# Nanobody against a Rhodobacterales precorrin methylase: interface mutations

The surface covered here is a compact patch of helix faces and connecting loops on a precorrin methylase from Rhodobacterales. It offers a greasy groove, a few exposed backbone groups and some charged side chains at its edges. The binder is a nanobody of 118 residues. The complexes are computed models, and each rise or fall in binding is a structure prediction model's rating of that variant's interface; nothing was measured.

Target sequence: MKIAGIGFRSGATIGSVLDAMERAGATGLRRLAVPAAKRDDPLISELIAQGFEVTPIPCETLARIATPTQSRISLHVYGTGSVAEACALAAGANSRLLVVRVVSADRMATAALAETGENS

Starting binder sequence: EVQLVESGGGLVQAGGSLRLSCAASGSNFRRSIHRWYRQAPGKQRELVASIISGWGPSYVDSVKGRFTISRDNAENTLYLQMNSLKPEDTAVYYCWDYDTKTNGPPYWGQGTQVTVSS

Predicted complex (target, then binder):
Amino acid sequence: MKIAGIGFRSGATIGSVLDAMERAGATGLRRLAVPAAKRDDPLISELIAQGFEVTPIPCETLARIATPTQSRISLHVYGTGSVAEACALAAGANSRLLVVRVVSADRMATAALAETGENS
Amino acid sequence: EVQLVESGGGLVQAGGSLRLSCAASGSNFRRSIHRWYRQAPGKQRELVASIISGWGPSYVDSVKGRFTISRDNAENTLYLQMNSLKPEDTAVYYCWDYDTKTNGPPYWGQGTQVTVSS
């Protein structure tokens, strides 16, 4: 199963997320993984309203995952090189990245694409 | 600058069908998210259906299997086909356009009344 890992800043819009997903080759994918720290952000409610399936990933899980790409903000806030990659990898068992972190044009959202087993 | 004009509402008996249209002008239609909302008397406006290019349609549970949202990108027109109508579907129906590349507010139509008699 494919899942998109999503990172975003305050003020990101659904357009930011869709653009990041398009750039990651994840157009049409409705399965998302996001950091649990963001679960109450209004953008999550918007994504659910659009029919996305959003899985929150605990911060302690994110901190344990090595990622191919790095950002200073992701390391500072989440303890992982890329929150998008870590979320995508953490959503299931024996996951592998298909697409490393990409950034939306407005730089407000990131996406990564993973293929994962059915069990998490 | 975006103008949305709904049409196709009216009075219909329960079990009947209606097709709503929403003509959009000034819209970046292909890249926009489109929705239908409805508002019954004394209630809050609620989402009915949504469509995103590349992701396709989604529906609230109460209308799944009865309503179909669609678009004609060549005519910049959003549709809602409503079948098996029930009295609880009585509401003013609004179309909604959100351009995914801007930070502006969404655009709303003025609404069209749908009345379903028992």

Residues are numbered sequentially along each chain, not by an antibody scheme.

In the starting model, W55 in the binder's CDR2 lay against target residues L18, M21, T27, G28, R30 and F52, and also hydrogen-bonded to the backbone of L29. Nearby, the backbone of G56 bonded to target R30. In CDR1, I33 touched target I14 and Q50, while R35 formed a salt bridge with target E46. Framework residue L47 met target A49, I52 covered target L18 and Q50, and CDR3 contributed Y98 against target I14 and N103 against target T13.

Each trial was compared with the parent, meaning the strongest design by prediction at that point. Mutations were carried forward only when a variant became the new parent.

## Trial 1: W55→I, G56→E, Y98→W

This trial combined W55→I and G56→E in CDR2 with Y98→W in CDR3. Computed binding went down sharply, and the parent was kept. W55 had been the broadest contact in the interface, G56 had used its backbone to bond target R30, and Y98 had rested on target I14. The model gave no reliable placement for the variant, so its new contacts cannot be read. Isoleucine is smaller than tryptophan and has no aromatic ring, which may have left the groove poorly filled, but the three mutations cannot be separated.

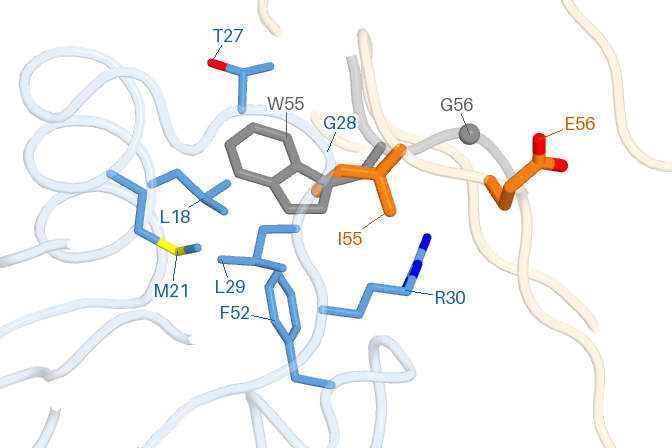
W55→I and G56→E laid onto the earlier design's pose, with the old side chains gray, the new ones orange and target residues L18, M21, T27, G28, L29, R30 and F52 blue. Each close-up shows one of several predicted models, with close polar atoms joined by dashes; the description keeps to bonds found in a majority of the models.

## Trial 2: R35→G, G54→P

R35→G in CDR1 was paired with G54→P in CDR2, and predicted binding was far weaker. The parent stayed in place. R35 had held target E46 through a salt bridge, whereas G54 only grazed target T27 and G28. Glycine has no charged side chain, so that salt bridge could not form, a likely contributor to the loss. The variant was not placed with confidence, and this trial alone could not say what the proline did.

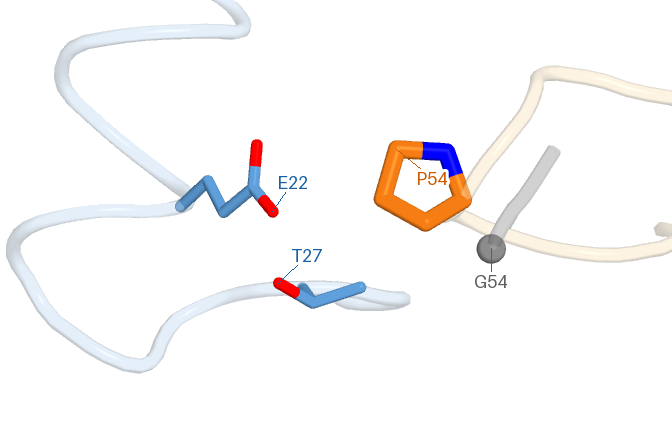
G54→P beside target residues E22 and T27.

## Trial 3: P106→G

The single CDR3 mutation P106→G left computed binding essentially unchanged, so the parent was retained. Neither the proline nor the glycine had a lasting contact with the target. That fits the flat result: position 106 appears to lie outside the working interface.

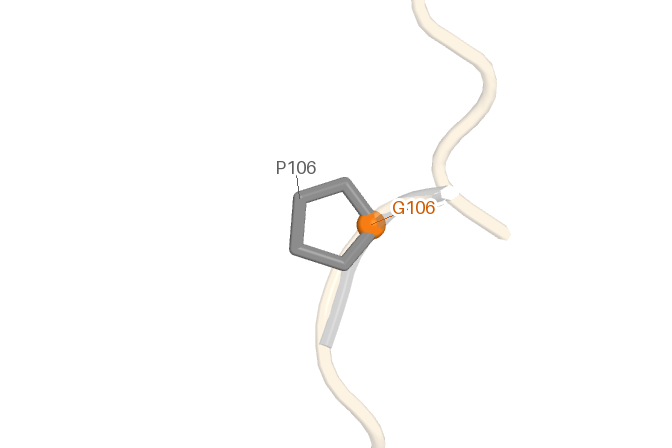
P106→G in CDR3, with no target residue close enough to be drawn.

## Trial 4: G54→P, Y98→K

G54→P returned, this time with Y98→K in CDR3. The pair was predicted to boost binding, plainly rather than hugely, and both mutations were carried forward in a new parent. P54 now lay against target T27, where glycine had made only slight contact. K98 gave up the tyrosine's packing on target I14 and came near target E46, whose negative charge should suit a lysine.

Elsewhere, the side chain of S50 bonded to the backbone of target A49, W55 also touched target E22, and the backbone of T100 bonded to target T13. The gain belongs to the pair. It does show that P54 can sit in a favorable design, which makes the loss of R35 the likelier problem in trial 2.

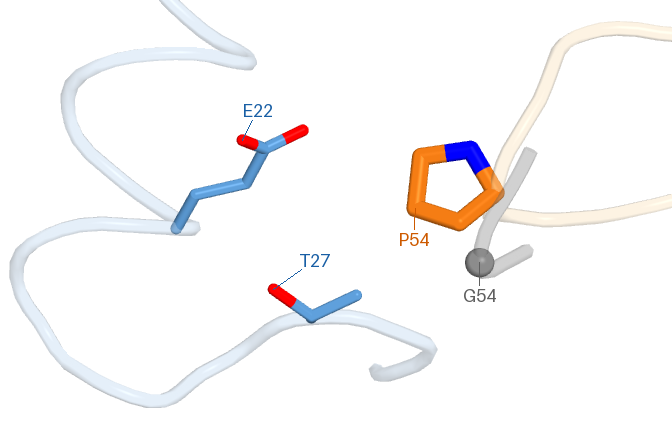
G54→P beside target residues E22 and T27.

## Trial 5: S58→A, K101→R, P106→G

Three mutations were added to the parent: S58→A in CDR2, with K101→R and P106→G in CDR3. Predicted binding was stronger again, by a plain margin, and all three were carried forward. Their own contacts explain little. A58 stayed near target Q50 and G51 but no longer reached R30 or A49, R101 remained at the fringe of target T13 as lysine had, and G106 still touched nothing.

The notable change was elsewhere, where K98 formed a salt bridge with target E46. P106→G had been neutral alone, so the gain probably came from the other two mutations or from the combination.

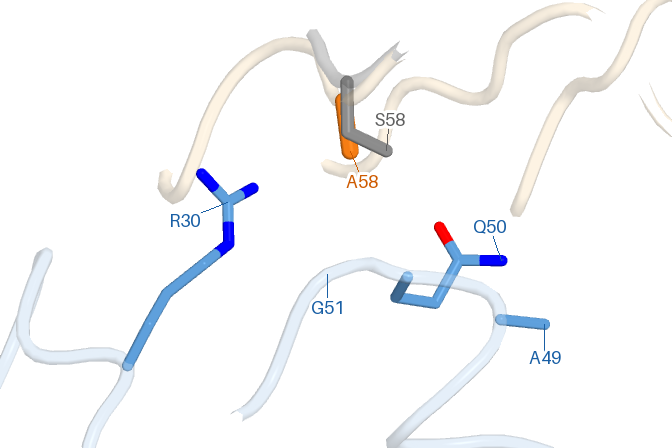
S58→A beside target residues R30, A49, Q50 and G51.

## Trial 6: G56→D, P57→Q, A58→H

This trial changed three neighbors in CDR2: G56→D, P57→Q and A58→H. The set was computed to be strongly unfavorable, and the parent was unchanged. G56 and P57 had each bonded to target R30 through the backbone, while A58 sat lightly near target Q50 and G51. No trustworthy arrangement emerged for the variant. All three replacements were bulkier or more polar than what they replaced, which may have disturbed a closely fitted stretch, though no single one can be blamed.

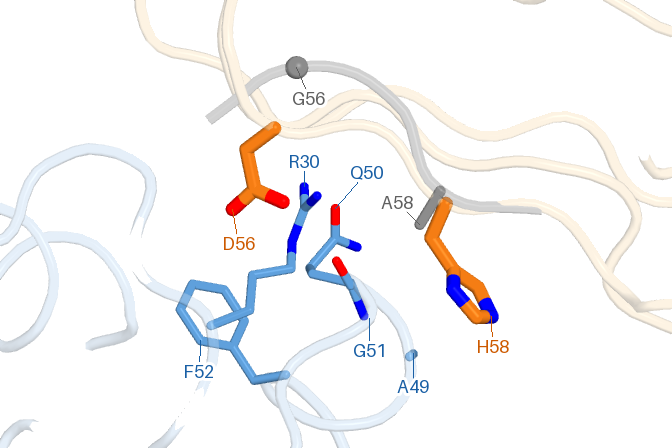
G56→D and A58→H laid onto the earlier design's pose, with target residues R30, A49, Q50, G51 and F52.

## Trial 7: W55→Y, T102→N

With W55→Y in CDR2 and T102→N in CDR3, computed binding fell by a large amount, and the parent was kept. Y55 still touched target L18, G28, R30 and F52, and its side chain bonded to the backbones of G28 and L29. It lost the tryptophan's contacts with target M21, E22 and T27.

Position 102 stayed at the edge of target T13 either way, and L47 no longer met target A49. The smaller ring of tyrosine is the probable weak point, since the extra hydrogen bond did not make up for the lost coverage.

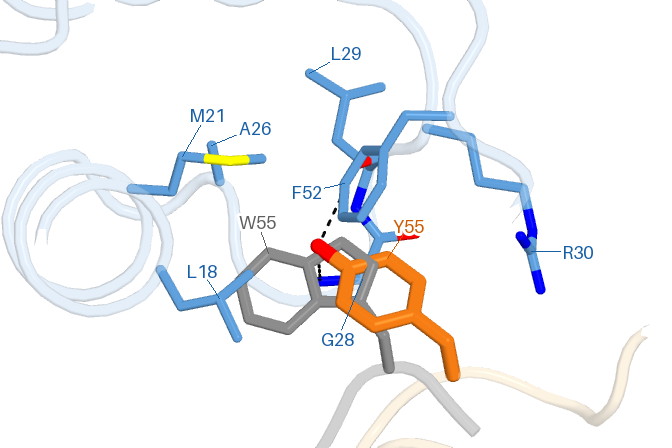
W55→Y beside target residues L18, M21, A26, G28, L29, R30 and F52.

## Trial 8: P54→G, T100→E, G104→T

P54→G in CDR2 was joined by T100→E and G104→T in CDR3. Predicted binding was much weaker, and none of the three was carried forward. G54 fell back to slight contact with target T27 and G28, losing the proline's packing on E22 and T27. E100 kept its backbone bonds to target T13 and G15 but swapped packing on I14 for packing on G15.

Position 104 had no lasting contact before or after. The binder also lost L47's contact with target A49, K98's salt bridge with E46 and N103's bond to the backbone of A12. Putting a charged glutamate where threonine had touched the greasy I14 is a plausible cost, but the trial does not isolate it.

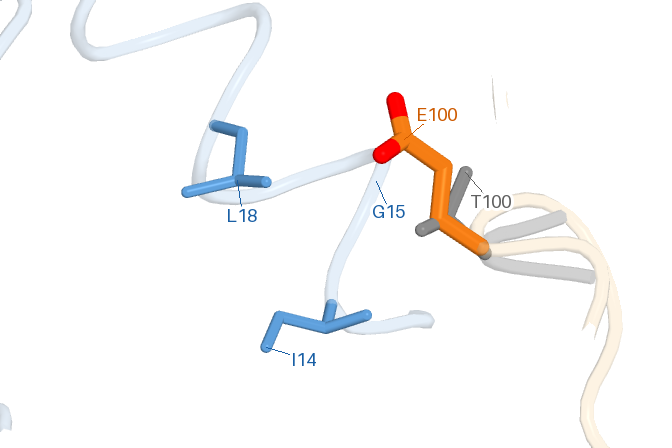
T100→E beside target residues I14, G15 and L18.

## Trial 9: R35→E, P54→I

R35→E in CDR1 and P54→I in CDR2 together diminished predicted binding severely. The parent stood. In that parent, R35 lay close to target E46, A49 and Q50, and P54 packed on target E22 and T27. The model found no dependable pose for the variant. Glutamate reverses the charge of arginine and would face the like charge of E46, so repulsion is a reasonable suspicion. The effect of isoleucine at 54 remains unknown.

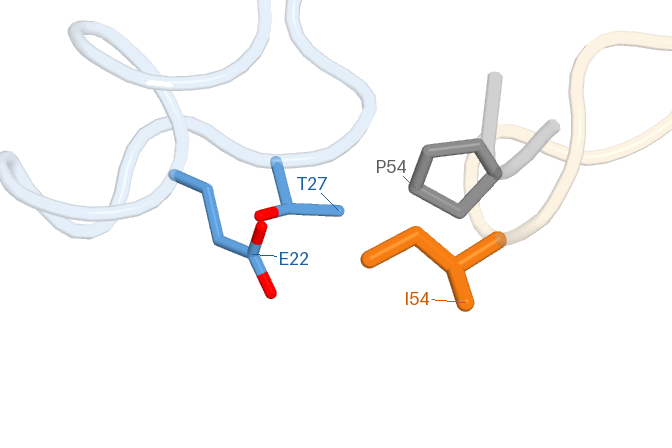
P54→I beside target residues E22 and T27.

## Trial 10: I33→N, W55→M, N103→Q

One mutation fell in each CDR: I33→N, W55→M and N103→Q. Computed binding dropped steeply, leaving the parent as it was. I33 had packed on target I14 and Q50, W55 had covered the groove from L18 to F52, and the side chain of N103 had bonded to the backbones of G11 and A12 while packing on T13. The variant's placement was too uncertain to read. Asparagine offers less greasy surface than isoleucine, and methionine lacks an aromatic ring, so both may have weakened the core; the shares are unresolved.

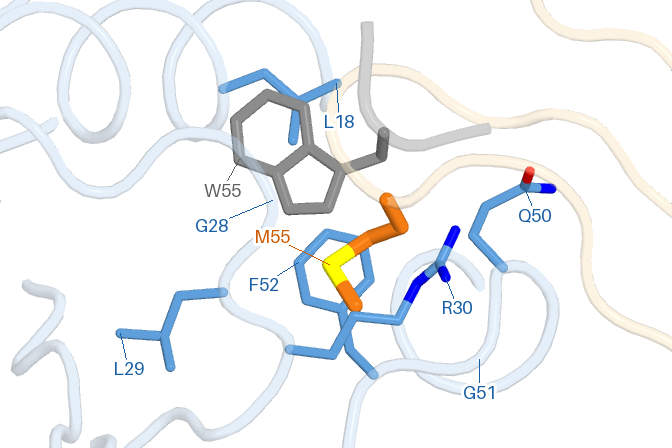
W55→M laid onto the earlier design's pose, with target residues L18, G28, L29, R30, Q50, G51 and F52.

## Trial 11: S50→Q, N103→S

S50→Q in CDR2 and N103→S in CDR3 were predicted to be very unfavorable together, so the parent remained. Both original side chains had bonded to target backbone: S50 to A49, and N103 to G11 and A12. The replacements were also polar, so polarity alone did not preserve the interface. Size may matter, as glutamine is longer than serine and serine is shorter than asparagine. With no credible pose for the variant, this stays tentative.

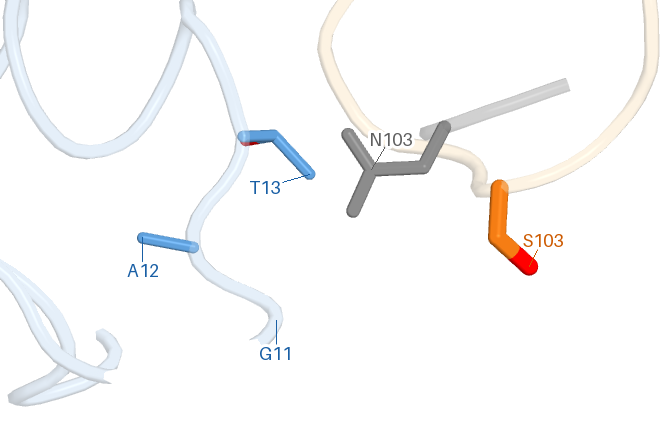
N103→S laid onto the earlier design's pose, with target residues G11, A12 and T13.

## Trial 12: T100→L

A lone mutation in CDR3, T100→L, made no real difference to computed binding, and the parent was kept. L100 held the backbone bonds to target T13 and G15. Its side chain packed on G15 instead of I14, and S50 gained contact with target Q50. The unchanged backbone bonds may account for the tolerance.

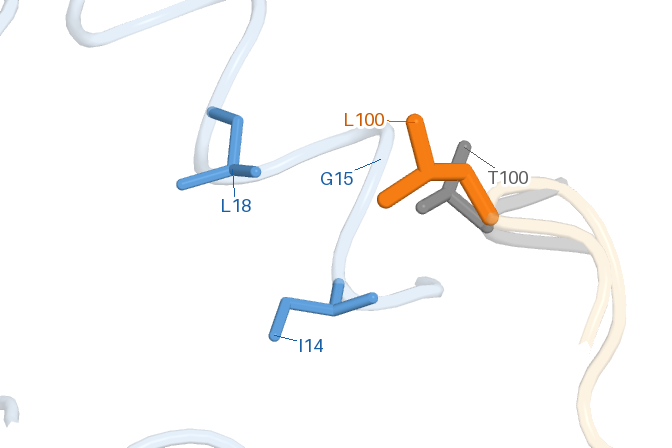
T100→L beside target residues I14, G15 and L18.

## Trial 13: T100→F

The same position was tested alone with T100→F, and predicted binding was far weaker. The parent did not change. F100 kept the backbone bonds to target T13 and G15 and packed on G15, just as leucine had. Around it, however, I33 lost contact with target Q50, W55 lost E22, and N103 lost its bond to the backbone of A12, while I52 gained I14. Phenylalanine is bulkier than leucine, and that extra size may have pushed neighboring contacts out of place.

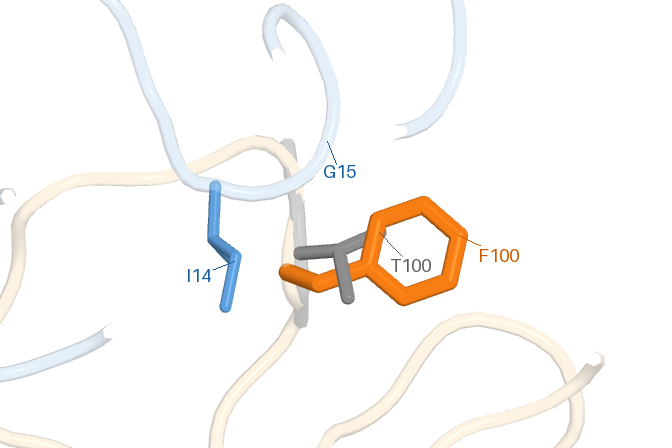
T100→F beside target residues I14 and G15.

## Trial 14: R101→E, N103→D

R101→E and N103→D, both in CDR3, sent computed binding down by a large margin, and the parent was retained. R101 had only skirted target T13, whereas N103 had bonded to the backbones of G11 and A12. The model could not position the variant convincingly. Together the mutations removed one positive charge and added two negative ones, a large electrostatic change that may have hurt, but neither effect is isolated.

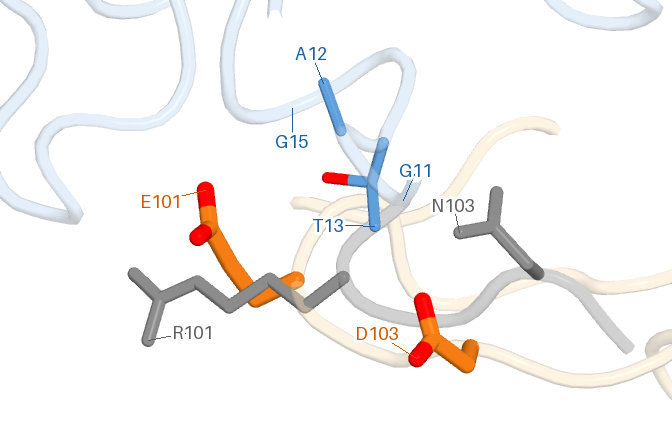
N103→D and R101→E beside target residues G11, A12, T13 and G15.

## Trial 15: R101→G

R101→G, made alone in CDR3, was computed to be unfavorable, a plain loss but not a collapse. The parent kept R101. Arginine and glycine were both only marginally close to target T13, so the listed contacts do not explain the drop. Position 101 evidently mattered to the prediction more than its direct contacts suggest.

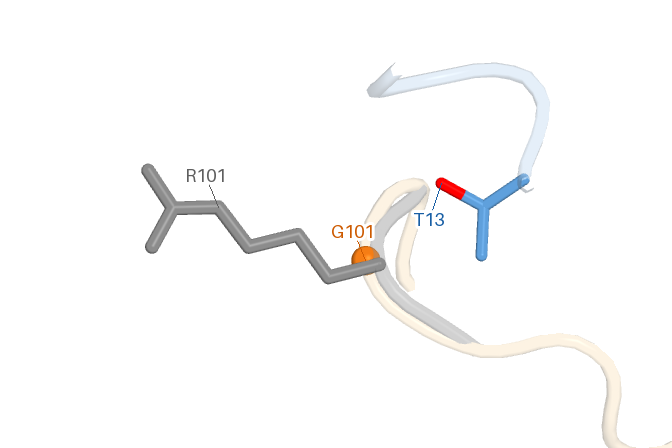
R101→G beside target residue T13.

## Trial 16: P57→N, T100→K

P57→N in CDR2 and T100→K in CDR3 greatly diminished predicted binding, and neither was kept. K100 formed a salt bridge with target E22 and packed on G15 and L18, but the backbone bonds of residue 100 to T13 and G15 disappeared. N57 lost its backbone bond to target R30.

The whole binder shifted. R35 regained its salt bridge with target E46, G56 bonded through its backbone to Q50, and A58 packed on Q50. In exchange, I33 lost Q50, L47 lost A49 and S50 lost its bond to the A49 backbone. The new charge pairing apparently did not repay the rearrangement.

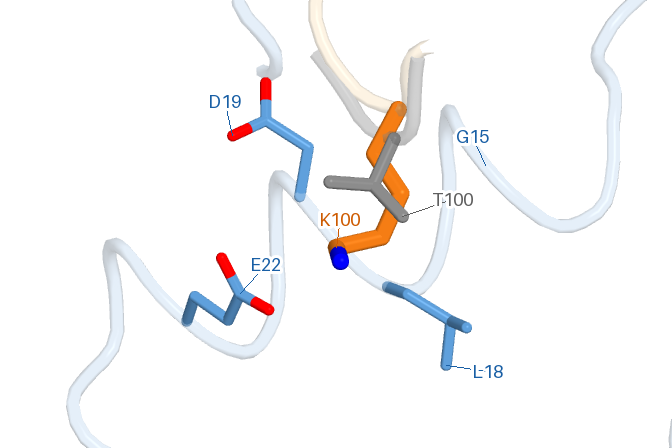
T100→K with the old binder laid onto the new pose, beside target residues G15, L18, D19 and E22.

## Trial 17: R35→Y, A58→I

R35→Y in CDR1 and A58→I in CDR2 made predicted binding much weaker, so the parent held. Y35 gained a hydrogen bond to target Q50, and I58 packed on that same residue. Even so, L47 lost target A49 and S50 lost its bond to the A49 backbone. Tyrosine lacks arginine's positive charge, which would otherwise suit nearby E46; the larger side chain at 58 may also have interfered.

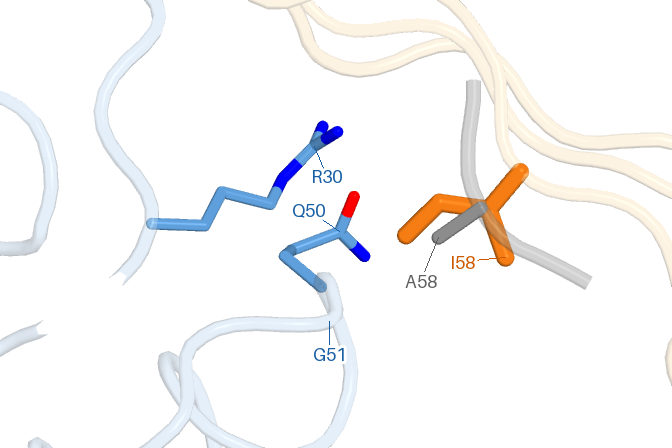
A58→I beside target residues R30, Q50 and G51.

## Trial 18: I33→Y

The single CDR1 mutation I33→Y was predicted to boost binding by a plain margin, and it was carried forward into a new parent. Y33 kept the isoleucine's packing on target I14 and Q50 and added a hydrogen bond to E46. R35 formed a salt bridge with E46, S50 packed on Q50, and the backbone of I51 bonded to Q50.

There was a price in CDR3, where N103 lost its bond to the backbone of A12 and its packing on T13. Tyrosine pairs an aromatic ring with a polar hydroxyl, which probably suits a spot where greasy I14 lies near charged E46.

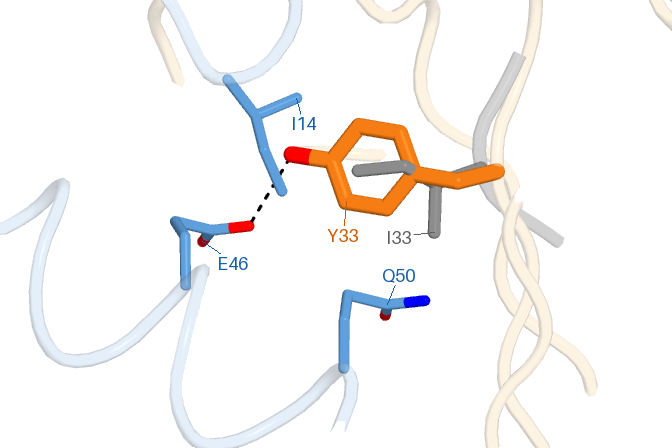
I33→Y beside target residues I14, E46 and Q50.

## Trial 19: Y33→F, G56→D

Y33→F in CDR1 and G56→D in CDR2 caused a large fall in computed binding, and the parent was left intact. Phenylalanine keeps the ring of tyrosine but has no hydroxyl, so it could not have made the hydrogen bond to target E46. Aspartate put a charged side chain where G56 had none. The variant had no reliable pose, and the two effects cannot be divided.

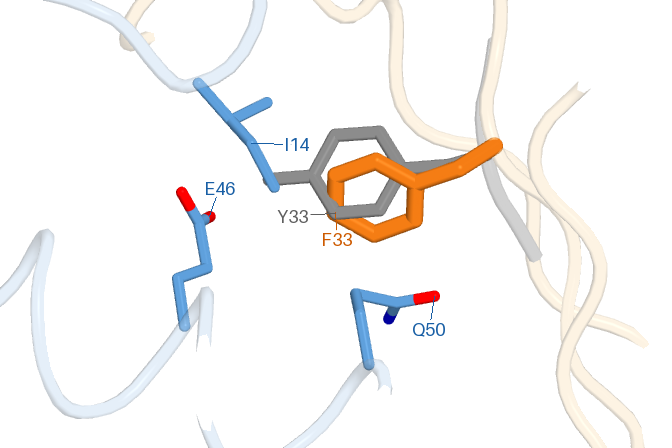
Y33→F beside target residues I14, E46 and Q50.

## The final design

The parent after trial 18 was the overall best. It carried I33→Y, G54→P, S58→A, Y98→K, K101→R and P106→G, and its predicted binding was far stronger than that of the starting design. The model was confident in this interface, although real binding remains untested.

Final binder sequence: EVQLVESGGGLVQAGGSLRLSCAASGSNFRRSYHRWYRQAPGKQRELVASIISPWGPAYVDSVKGRFTISRDNAENTLYLQMNSLKPEDTAVYYCWDKDTRTNGPGYWGQGTQVTVSS

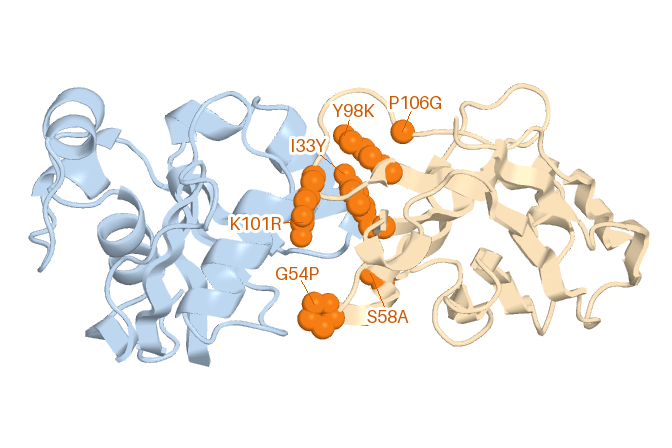
The whole final complex, with the target pale blue, the binder pale orange and the side chains that differ from the start shown as orange spheres.

## What this target wants from a binder

The predictions favor a large aromatic anchor in the groove formed by target L18, M21, T27, G28, R30 and F52. Tryptophan at 55 fills it; isoleucine, tyrosine and methionine all appeared in much weaker variants, though always alongside other mutations. Next to it, glycine at 56 looks worth keeping, since every variant with an acidic residue there fell sharply, again in combinations. P57 is also best left alone on present evidence, and proline at 54 and a small alanine at 58 belong to the best design.

Around target E46, the predictions favor tyrosine at 33, the clearest single gain, and a positive arginine at 35. Glycine, glutamate and tyrosine at 35 all came with large losses, none tested alone. Lysine at 98 also suits this acidic neighborhood, although its benefit was seen only together with P54.

Along target G11 to G15, CDR3 relies on backbone bonding and modest side chains. Threonine at 100 works and leucine is tolerated, while phenylalanine is clearly disfavored; glutamate and lysine failed in combinations. Asparagine at 103 seems hard to replace, as glutamine, serine and aspartate all accompanied large losses. Arginine at 101 is preferred to glycine for reasons the contacts do not reveal, and position 106 has little influence by itself.

The broader lesson is to protect the tryptophan anchor and the backbone bonds first, then add polar or positive groups facing E46. A new salt bridge or hydrogen bond is not enough by prediction if gaining it disturbs the contacts already in place.